Reshaping a nanobody against a Parabacteroides RelE/ParE family toxin

The target is a RelE/ParE family toxin from a type II toxin-antitoxin system of Parabacteroides: MAKIIEWTPTAQHNIEQITFFYQPLSSLYTAKLIRLLKASIDLLETNPQLGFVEPLLESCQVCFRSLVVGYYKIVYWIDRDIIYIAHIFDCRQSPDKLKEIAN

The starting binder is a nanobody of 121 residues: EVQLVESGGGTVQPGGSLRLSCEVSGTTFGILSLGWDRQAPGKQRELVATISTKGSTDYADSVKGRFAISRDKDKNTVYLEMNNLKPEDTAVYYCDVLRFTLPNVEFFESWGQGTQVTVSS

This is the structural model for those sequences.
């Protein structure tokens, strides 16, 4: 049975900033990126364990998973019927910034 | 909901020109881009041209310099001017709308039924 996708406020902000940055530079790149992100999230609905367990967040009580999409990670966790999208993380940033998700 | 109706396809000789039209109706909320995709038999769909809501255009390398996308906001119509057509341009061409809405992030991609373009000698 397909899972329900919910986006945290942080993840909403991430995708908003990504589109704001890239749309004026290349609308073609932005469209391709959004299509790829949508396709990846659609796969998670029926394959919730497709992402790897995120080693940088192993100390958290929540089991975070990451799915790589281009230069980004979709960082998420699963709670029963819901997949929570926690972060759309730019992998070109320091890994220390990802650890900040853990509180 | 967005509804898209393509027209203007046909058969031309190499070096010829065609103008595709796409009538866009329904909601325009959250539009990131309007564009044209194409799909040749046995190949993956390719996004070849985009136009943003502010009128900025972008093109795939395979068509840059030969294709021009434009928009008439008054008629809610998107055009693709295709010049110097090559046999490789033979495909079904689809008008495409990509929308992204907040809150509760939702991605919507809509296509029309497509219009055939055939370039043959």
């Amino acid at each position: 049975m397909a899972k329900i996708i919910e986006w945290t406020p942080t993840a909403q902000h991430n995708i908003e900033q990504i589109t704001f940055f890239y749309q004026p530079l290349s609308s073609l790149y932005t469209a391709k990126l959004i299509r790829l992100l949508k396709a990846s999230i659609d796969l998670l609905e029926t394959n919730p364990q497709l992402g790897f367990v995120e080693p940088l967040l192993e100390s958290c009580q929540v089991c975070f998973r990451s799915l790589v999409v281009g230069y980004y990670k979709i960082v998420y966790w699963i709670d029963r019927d819901i997949i929570y999208i926690a972060h759309i993380f730019d992998c070109r940033q320091s890994p220390d910034k990802l650890k900040e998700i853990a509180n | 909901e967005v509804q898209l109706v393509e027209s203007g396809g046909g058969t031309v000789q190499p070096g010829g020109s065609l103008r595709l039209s796409c009538e866009v109706s329904g909601t325009t909320f959250g539009i990131l881009s309007l564009g044209w995709d194409r799909q040749a038999p046995g190949k993956q769909r390719e996004l070849v041209a985009t136009i943003s809501t502010k009128g900025s255009t972008d093109y795939a390398d395979s068509v840059k310099g030969r294709f021009a996308i434009s928009r008439d906001k008054d008629k809610n119509t998107v055009y693709l001017e295709m010049n110097n057509l090559k046999p490789e341009d033979t495909a079904v061409y689809y008008c495409d709308v990509l929308r992204f809405t907040l809150p509760n992030v939702e991605f919507f991609e809509s296509w029309g039924q497509g219009t055939q373009v055939t370039v043959s000698s």

The site is mostly helical. The binder's CDR3 supplies hydrophobic side chains: Leu98 meets target Ala31 and Ile34, Phe100 meets target Ile15 and Thr19, and Val105 and Phe107 lie against target Trp7. In CDR2, Thr50 and Asp58 hydrogen-bond to the target's Ser26 to Leu28 segment. Target Arg35 forms salt bridges with binder Asp37, Asp96 and Glu109.

All structures and effects on binding here are computed predictions, not measurements. Numbering runs sequentially along each chain, without an antibody scheme. Each mutant alters the best binder so far, called the working design.

The predicted effect of Leu98Phe/Phe107Leu on binding, judged against the starting design, is a reduction. The nanobody docks differently: position 98 leaves target Ala31 and Ile34 for Lys32, Arg35 and Leu36, while position 107 leaves target Trp7, Ile34 and Lys38 for Leu36 and Val69. Both side chains remain hydrophobic, so shape probably matters as well. The pair is dropped.

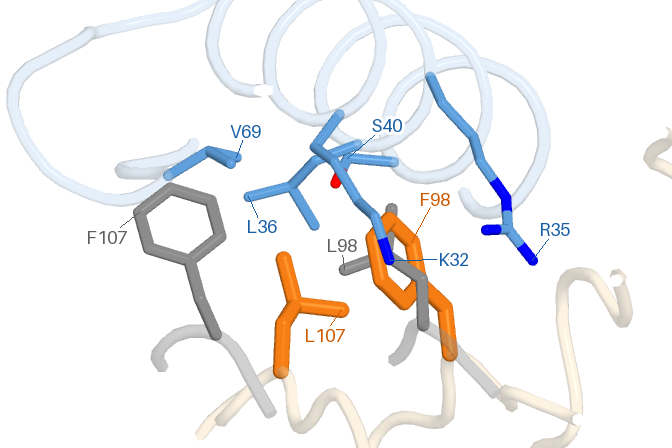
Leu98Phe/Phe107Leu near target Lys32, Arg35, Leu36 and Val69, with the old binder laid onto the new pose, old side chains in gray, new ones in orange and target residues in blue. The close-ups each come from a single predicted structure, whose polar contacts are dashed; the text counts only contacts that most of the models share.

Grafting Ser52Val/Phe107Tyr onto the working design leaves its modelled grip about the same. The pose changes, however. Position 52 goes from grazing target Gln23 to grazing Asp42, and Tyr107 leaves the target's Trp7 patch for Leu36, Ser40 and Val69, hydrogen-bonding to Ser40. This alternative fit offers no clear advantage and is not kept.

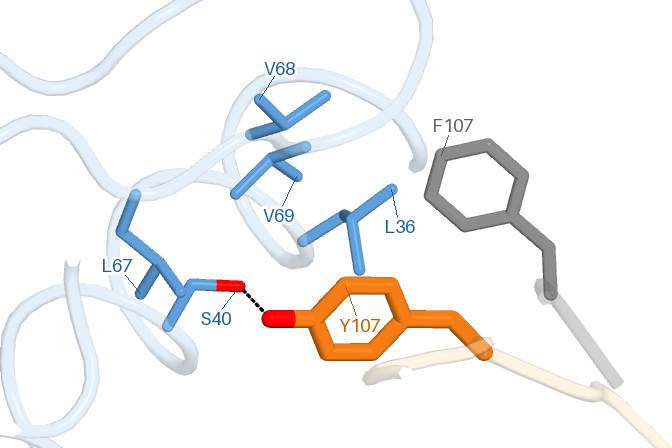
Phe107Tyr near target Leu36, Ser40 and Val69, with the old binder laid onto the new pose.

The model suggests that Ser52Gly/Thr57Lys leaves affinity lower than before. The original residues only brush target Gln23 and Ser27, respectively, and the mutant cannot be placed reliably, so contacts do not explain the loss. Glycine may loosen CDR2, or lysine may be poorly accommodated.

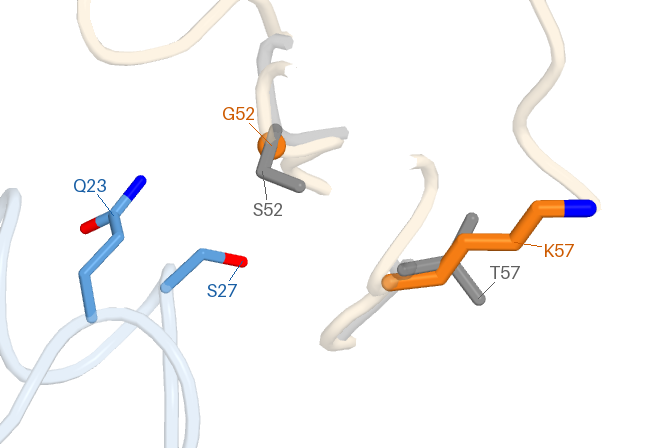
Ser52Gly/Thr57Lys laid onto the earlier pose, beside target Gln23 and Ser27.

For Asp58Tyr/Glu109Gln, the computed effect on binding is a large reduction. Binder Asp58 normally hydrogen-bonds to target Ser26 and the Leu28 backbone, while Glu109 pairs with target Arg35. With both carboxylates gone, no dependable docking emerges. Either loss could be responsible, and the starting design stays.

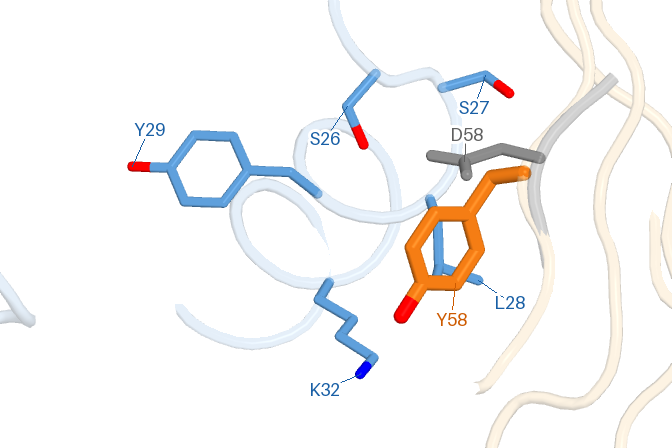
Asp58Tyr laid onto the earlier pose, beside target Ser26, Ser27, Leu28 and Tyr29.

Adding Ser56Gln/Asp96Met improves the predicted grip on the target. Ser56 only skims target Ser27, and the longer glutamine also reaches lightly toward Gln23 and Pro24. Met96 gives up the salt bridge to target Arg35 and retains only marginal contact. Elsewhere, binder Ser33 gains a hydrogen bond to target Gln23, and binder Phe107 reaches target Ile15. Perhaps the other acidic residues around the arginine make Asp96 dispensable, though neither substitution is tested alone. This mutant becomes the working design.

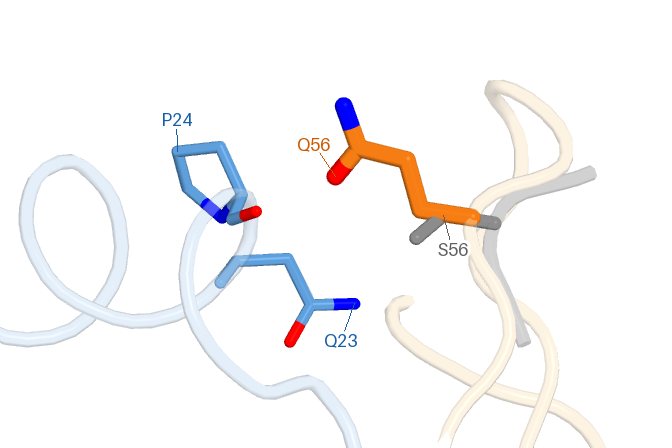
Ser56Gln beside target Gln23 and Pro24.

Asp58Ile/Leu98Ile is expected to leave affinity far lower than before. The mutant has no trustworthy pose. An isoleucine side chain cannot supply Asp58's hydrogen bonds to target Ser26 and Leu28, and its branching near the backbone may fit target Ala31 and Ile34 less well than Leu98 does. Replacing Asp58 again accompanies a large loss.

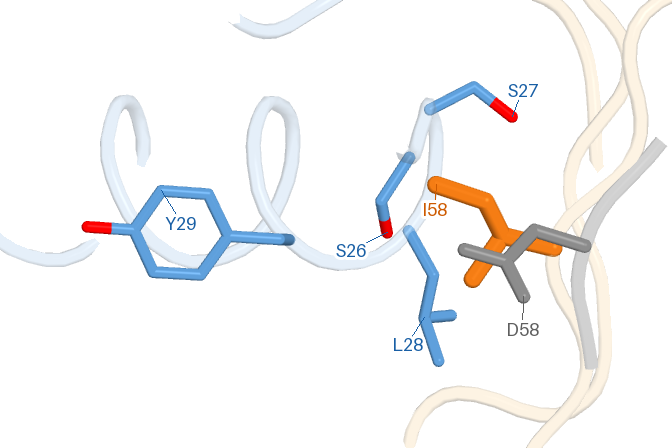
Asp58Ile laid onto the earlier pose, beside target Ser26 through Tyr29.

The effect of Phe100Val on predicted binding is an improvement. The phenylalanine ring rests on target Ile15 and Thr19, whereas the smaller valine sits against Ile34, and binder Phe107 now also reaches target Leu37. This single substitution earns the credit and is carried forward. A compact side chain plausibly lets CDR3 settle more comfortably against the helices.

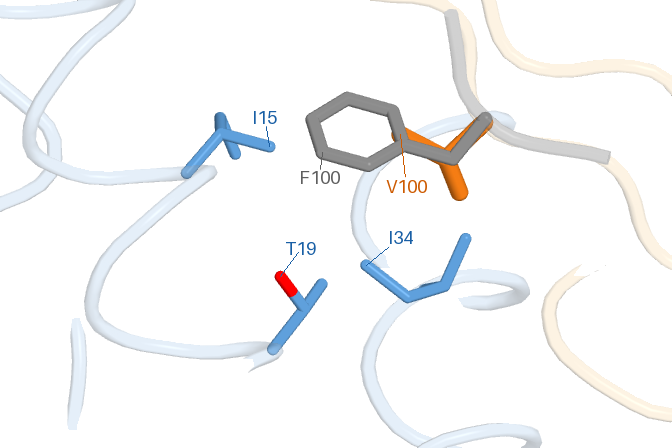
Phe100Val among target Ile15, Thr19 and Ile34.

Grafting Met96Asp/Pro103Ala onto the working design loosens its modelled grip. Asp96 restores the salt bridge to target Arg35, but position 103 loses its backbone hydrogen bond to target Gln12. The binder also loses the contacts of Ser33, Val100 and Phe107 with target Gln23, Ile34 and Ile15, respectively. A recovered salt bridge does not guarantee a better interface overall.

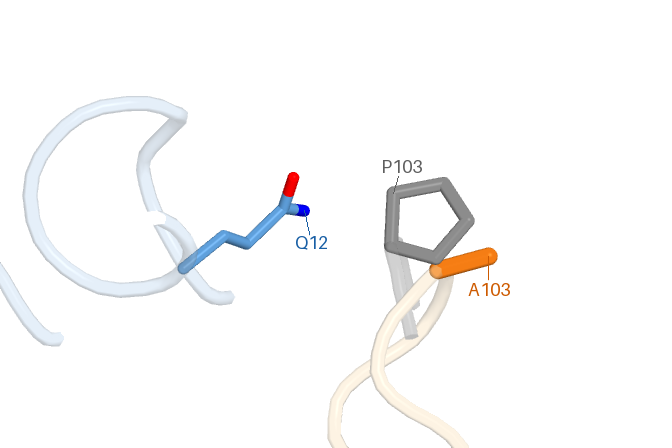
Pro103Ala beside target Gln12.

The model suggests that Thr28Ile/Met96Asp lowers affinity. Binder position 28, in CDR1, has no stable contact in either form. Asp96 again pairs with target Arg35, and binder Leu32 and Leu47 gain packing, but Ser33 loses target Gln23 and Phe107 loses target Ile15 and Leu37. Two setbacks sharing Met96Asp suggest that methionine suits this position better, so Met96 stays.

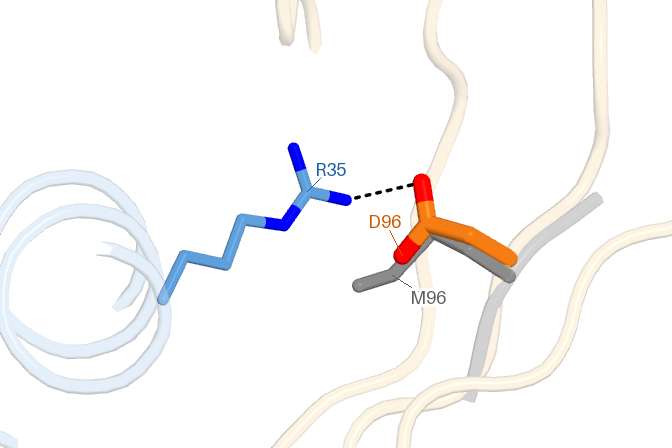
Met96Asp beside target Arg35.

The computed effect of Leu98Asp on binding is a reduction. Leucine covers target Ala31 and Ile34, whereas aspartate turns to form a salt bridge with Arg35. Hydrogen bonds from binder Ser33 to target Gln23 and from binder Asp58 to the target Leu28 backbone disappear too. Covering the nonpolar patch appears more valuable than giving the arginine another partner.

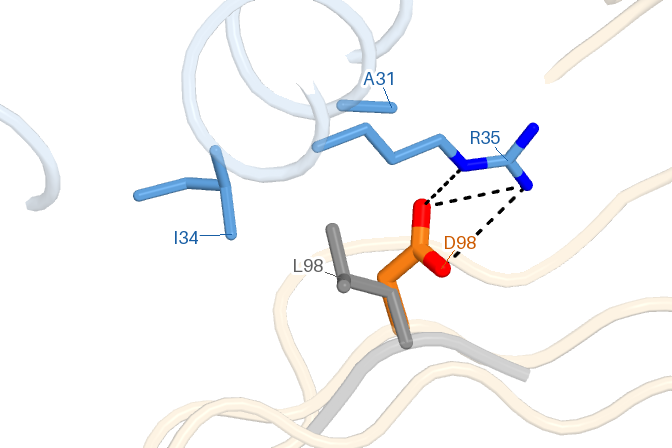
Leu98Asp beside target Ala31, Ile34 and Arg35.

Introducing Ser52Thr/Glu109Tyr weakens the predicted grip. Threonine preserves the packing that Ser52 now makes against target Gln23. Tyr109 lies against target Arg35 but cannot replace the glutamate's salt bridge. The missing charge is the likelier cause, although the pair does not isolate it.

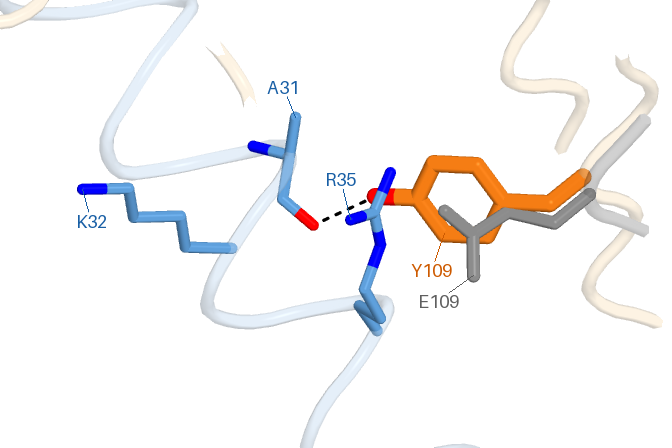
Glu109Tyr beside target Ala31, Lys32 and Arg35.

With Ile51Phe/Phe107His, modelled affinity is lower than before. Position 51, in CDR2, loses only a faint touch on target Ser27. Phe107, however, is nestled among target Trp7, Ile15, Ile34, Leu37 and Lys38, and histidine holds none of these steadily. Its smaller, more polar ring seems ill suited to this largely hydrophobic surface.

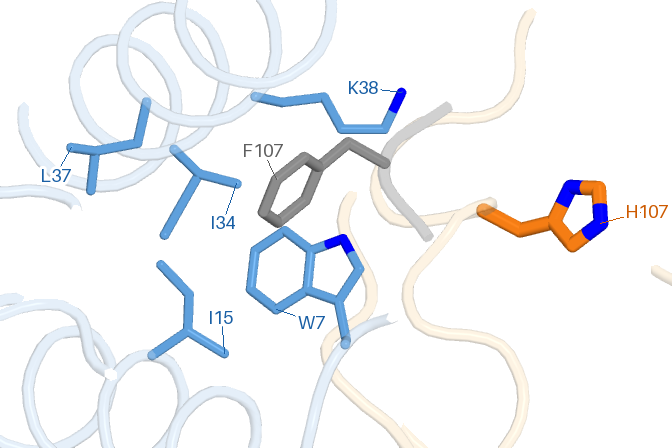
Phe107His among target Trp7, Ile15, Ile34, Leu37 and Lys38.

The predicted effect of Thr53Ser on binding is roughly neutral. Neither side chain at this CDR2 position makes lasting contact with the target, which fits the small consequence of removing a methyl group. Binder Val100 slips off target Ile34 without evident cost. The working design keeps Thr53.

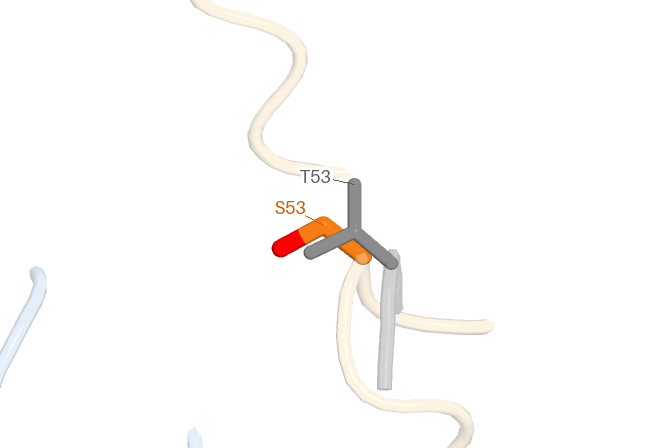
Thr53Ser, with no target residue close enough to be drawn.

Grafting Glu106Lys onto the working design leaves its computed grip essentially unchanged. Neither residue engages the target consistently, probably explaining why this CDR3 position tolerates a charge reversal. Neighboring Phe107 loses its contact with target Leu37, and the substitution is not adopted.

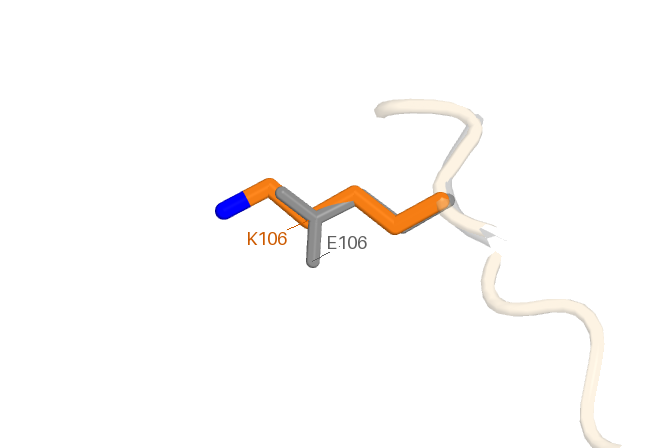
Glu106Lys, with no target residue near enough to appear.

The model suggests that Pro103Ala/Asn104Pro leaves affinity higher than before. The proline effectively moves one step along CDR3. Position 103 gives up its backbone hydrogen bond to target Gln12, position 104 still has no persistent contact, and binder Leu102 gains packing against that glutamine. Since proline restricts the backbone, a better loop shape is a reasonable inference. Pro103Ala also appears in an earlier losing mutant, so the credit stays with the pair, which joins the working design.

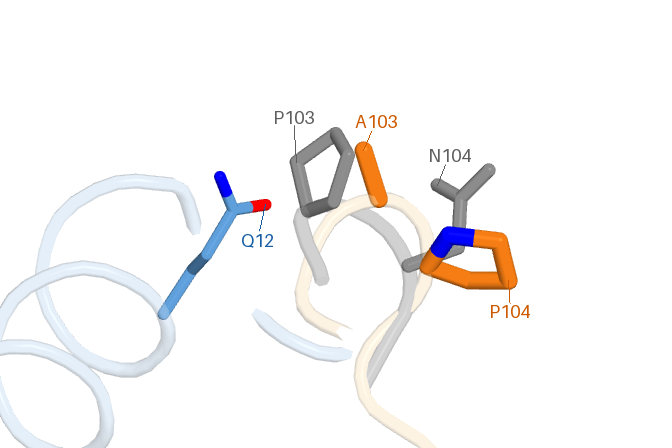
Pro103Ala/Asn104Pro beside target Gln12.

The expected effect of Phe107Trp/Glu109Gln on binding is a large reduction. Tryptophan keeps the phenylalanine's partners and adds target Ile41, while binder Val100 loses target Ile34. Gln109 replaces the salt bridge to target Arg35 with a hydrogen bond. Lost charge pairing, crowding by the larger ring, or both may outweigh the added contact.

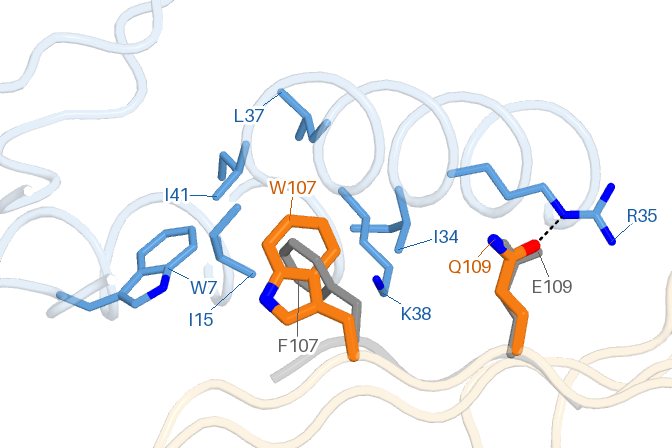
Phe107Trp/Glu109Gln among target Trp7, Ile15, Ile34, Arg35 and Ile41.

Adding Gln56Trp/Asp58Met greatly loosens the predicted grip. Position 56 shifts from target Pro24 to Tyr22. Met58 rests against target Ser27 without the aspartate's hydrogen bonds, and binder Thr50 also loses its bond to the target Leu28 backbone. These larger, less polar side chains appear to unravel the hydrogen bonding around CDR2.

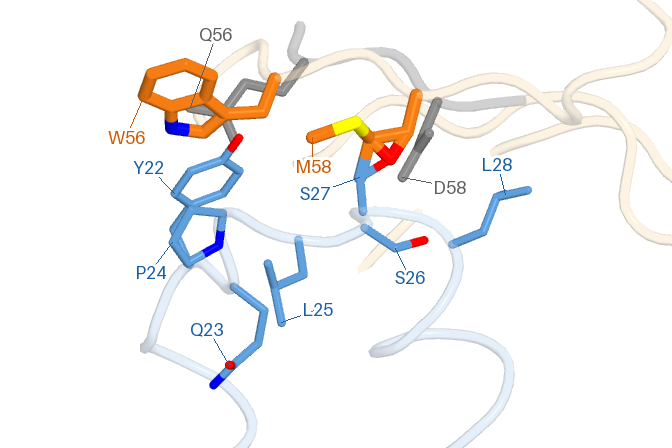
Gln56Trp/Asp58Met along target Tyr22 through Leu28.

Leu32Thr/Val105Asp leaves modelled affinity far lower than before. In CDR1, Thr32 retains contact with target Thr19 and the backbone hydrogen bond to Gln23, but no longer packs against the latter. Asp105 abandons the valine's contacts with target Trp7 and Gln12, and binder Asp58 loses its bond to the target Leu28 backbone. The cost of burying a charge against tryptophan may contribute, as may the shorter side chain at position 32.

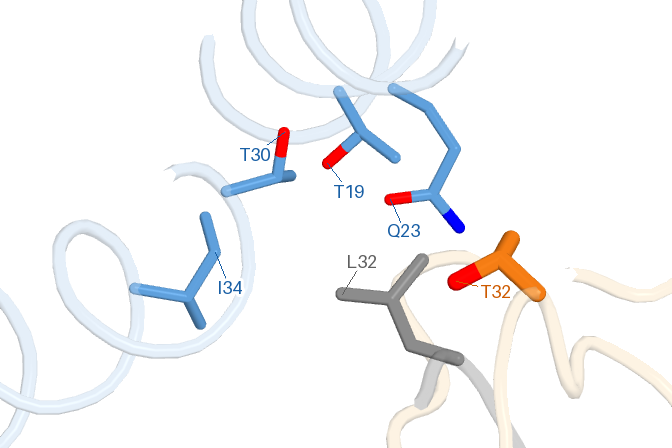
Leu32Thr near target Thr19, Gln23, Thr30 and Ile34.

The computed effect of Gln56Ser/Val100Phe, which restores two starting residues, is a large reduction in binding. Serine only grazes target Pro24, where glutamine fits closely, and position 100 moves from target Ile34 back to Ile15. Binder Leu32, Ser52 and Leu102 also lose packing. This agrees with the earlier preference for Val100, though the share due to position 56 is unknown.

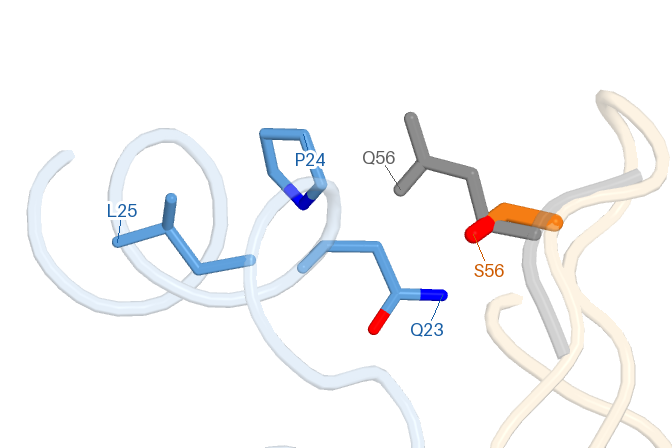
Gln56Ser beside target Gln23, Pro24 and Leu25.

The best design carries Ser56Gln/Asp96Met/Phe100Val/Pro103Ala/Asn104Pro. Its interface is confidently modelled, and it is predicted to bind far better than the start.

Its sequence is: EVQLVESGGGTVQPGGSLRLSCEVSGTTFGILSLGWDRQAPGKQRELVATISTKGQTDYADSVKGRFAISRDKDKNTVYLEMNNLKPEDTAVYYCMVLRVTLAPVEFFESWGQGTQVTVSS

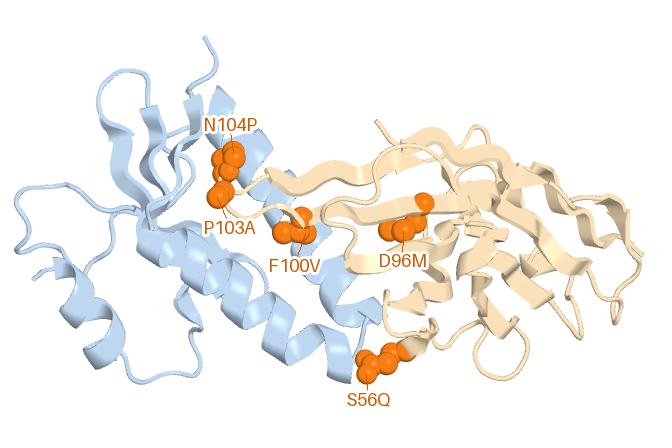
The whole final complex, with the target in pale blue, the binder in pale orange and the side chains that differ from the start as orange spheres.

The predictions favor a binder whose CDR3 covers the target's nonpolar surface with well-sized hydrophobic side chains. That means phenylalanine at 107 against target Trp7, Ile15 and Ile34, leucine at 98 over target Ala31 and Ile34, and a compact valine at 100. Binder Leu102 and Val105 extend the contact around target Gln12, in a loop that does better with Ala103 and Pro104 together.

On the polar side, they favor binder Asp58 and Thr50 hydrogen-bonding to the target's Ser26 to Leu28 segment, Gln56 beside target Pro24, and Leu32 and Ser33 holding target Gln23. Target Arg35 appears best served by binder Asp37 and Glu109, with an uncharged methionine at 96. The changes to avoid are a charge at 98 or a return to phenylalanine at 100 and, on the less direct evidence of paired substitutions, removing the carboxylate at 58 or 109, putting aspartate at 96 or 105, or exchanging Phe107 for leucine, histidine or tryptophan.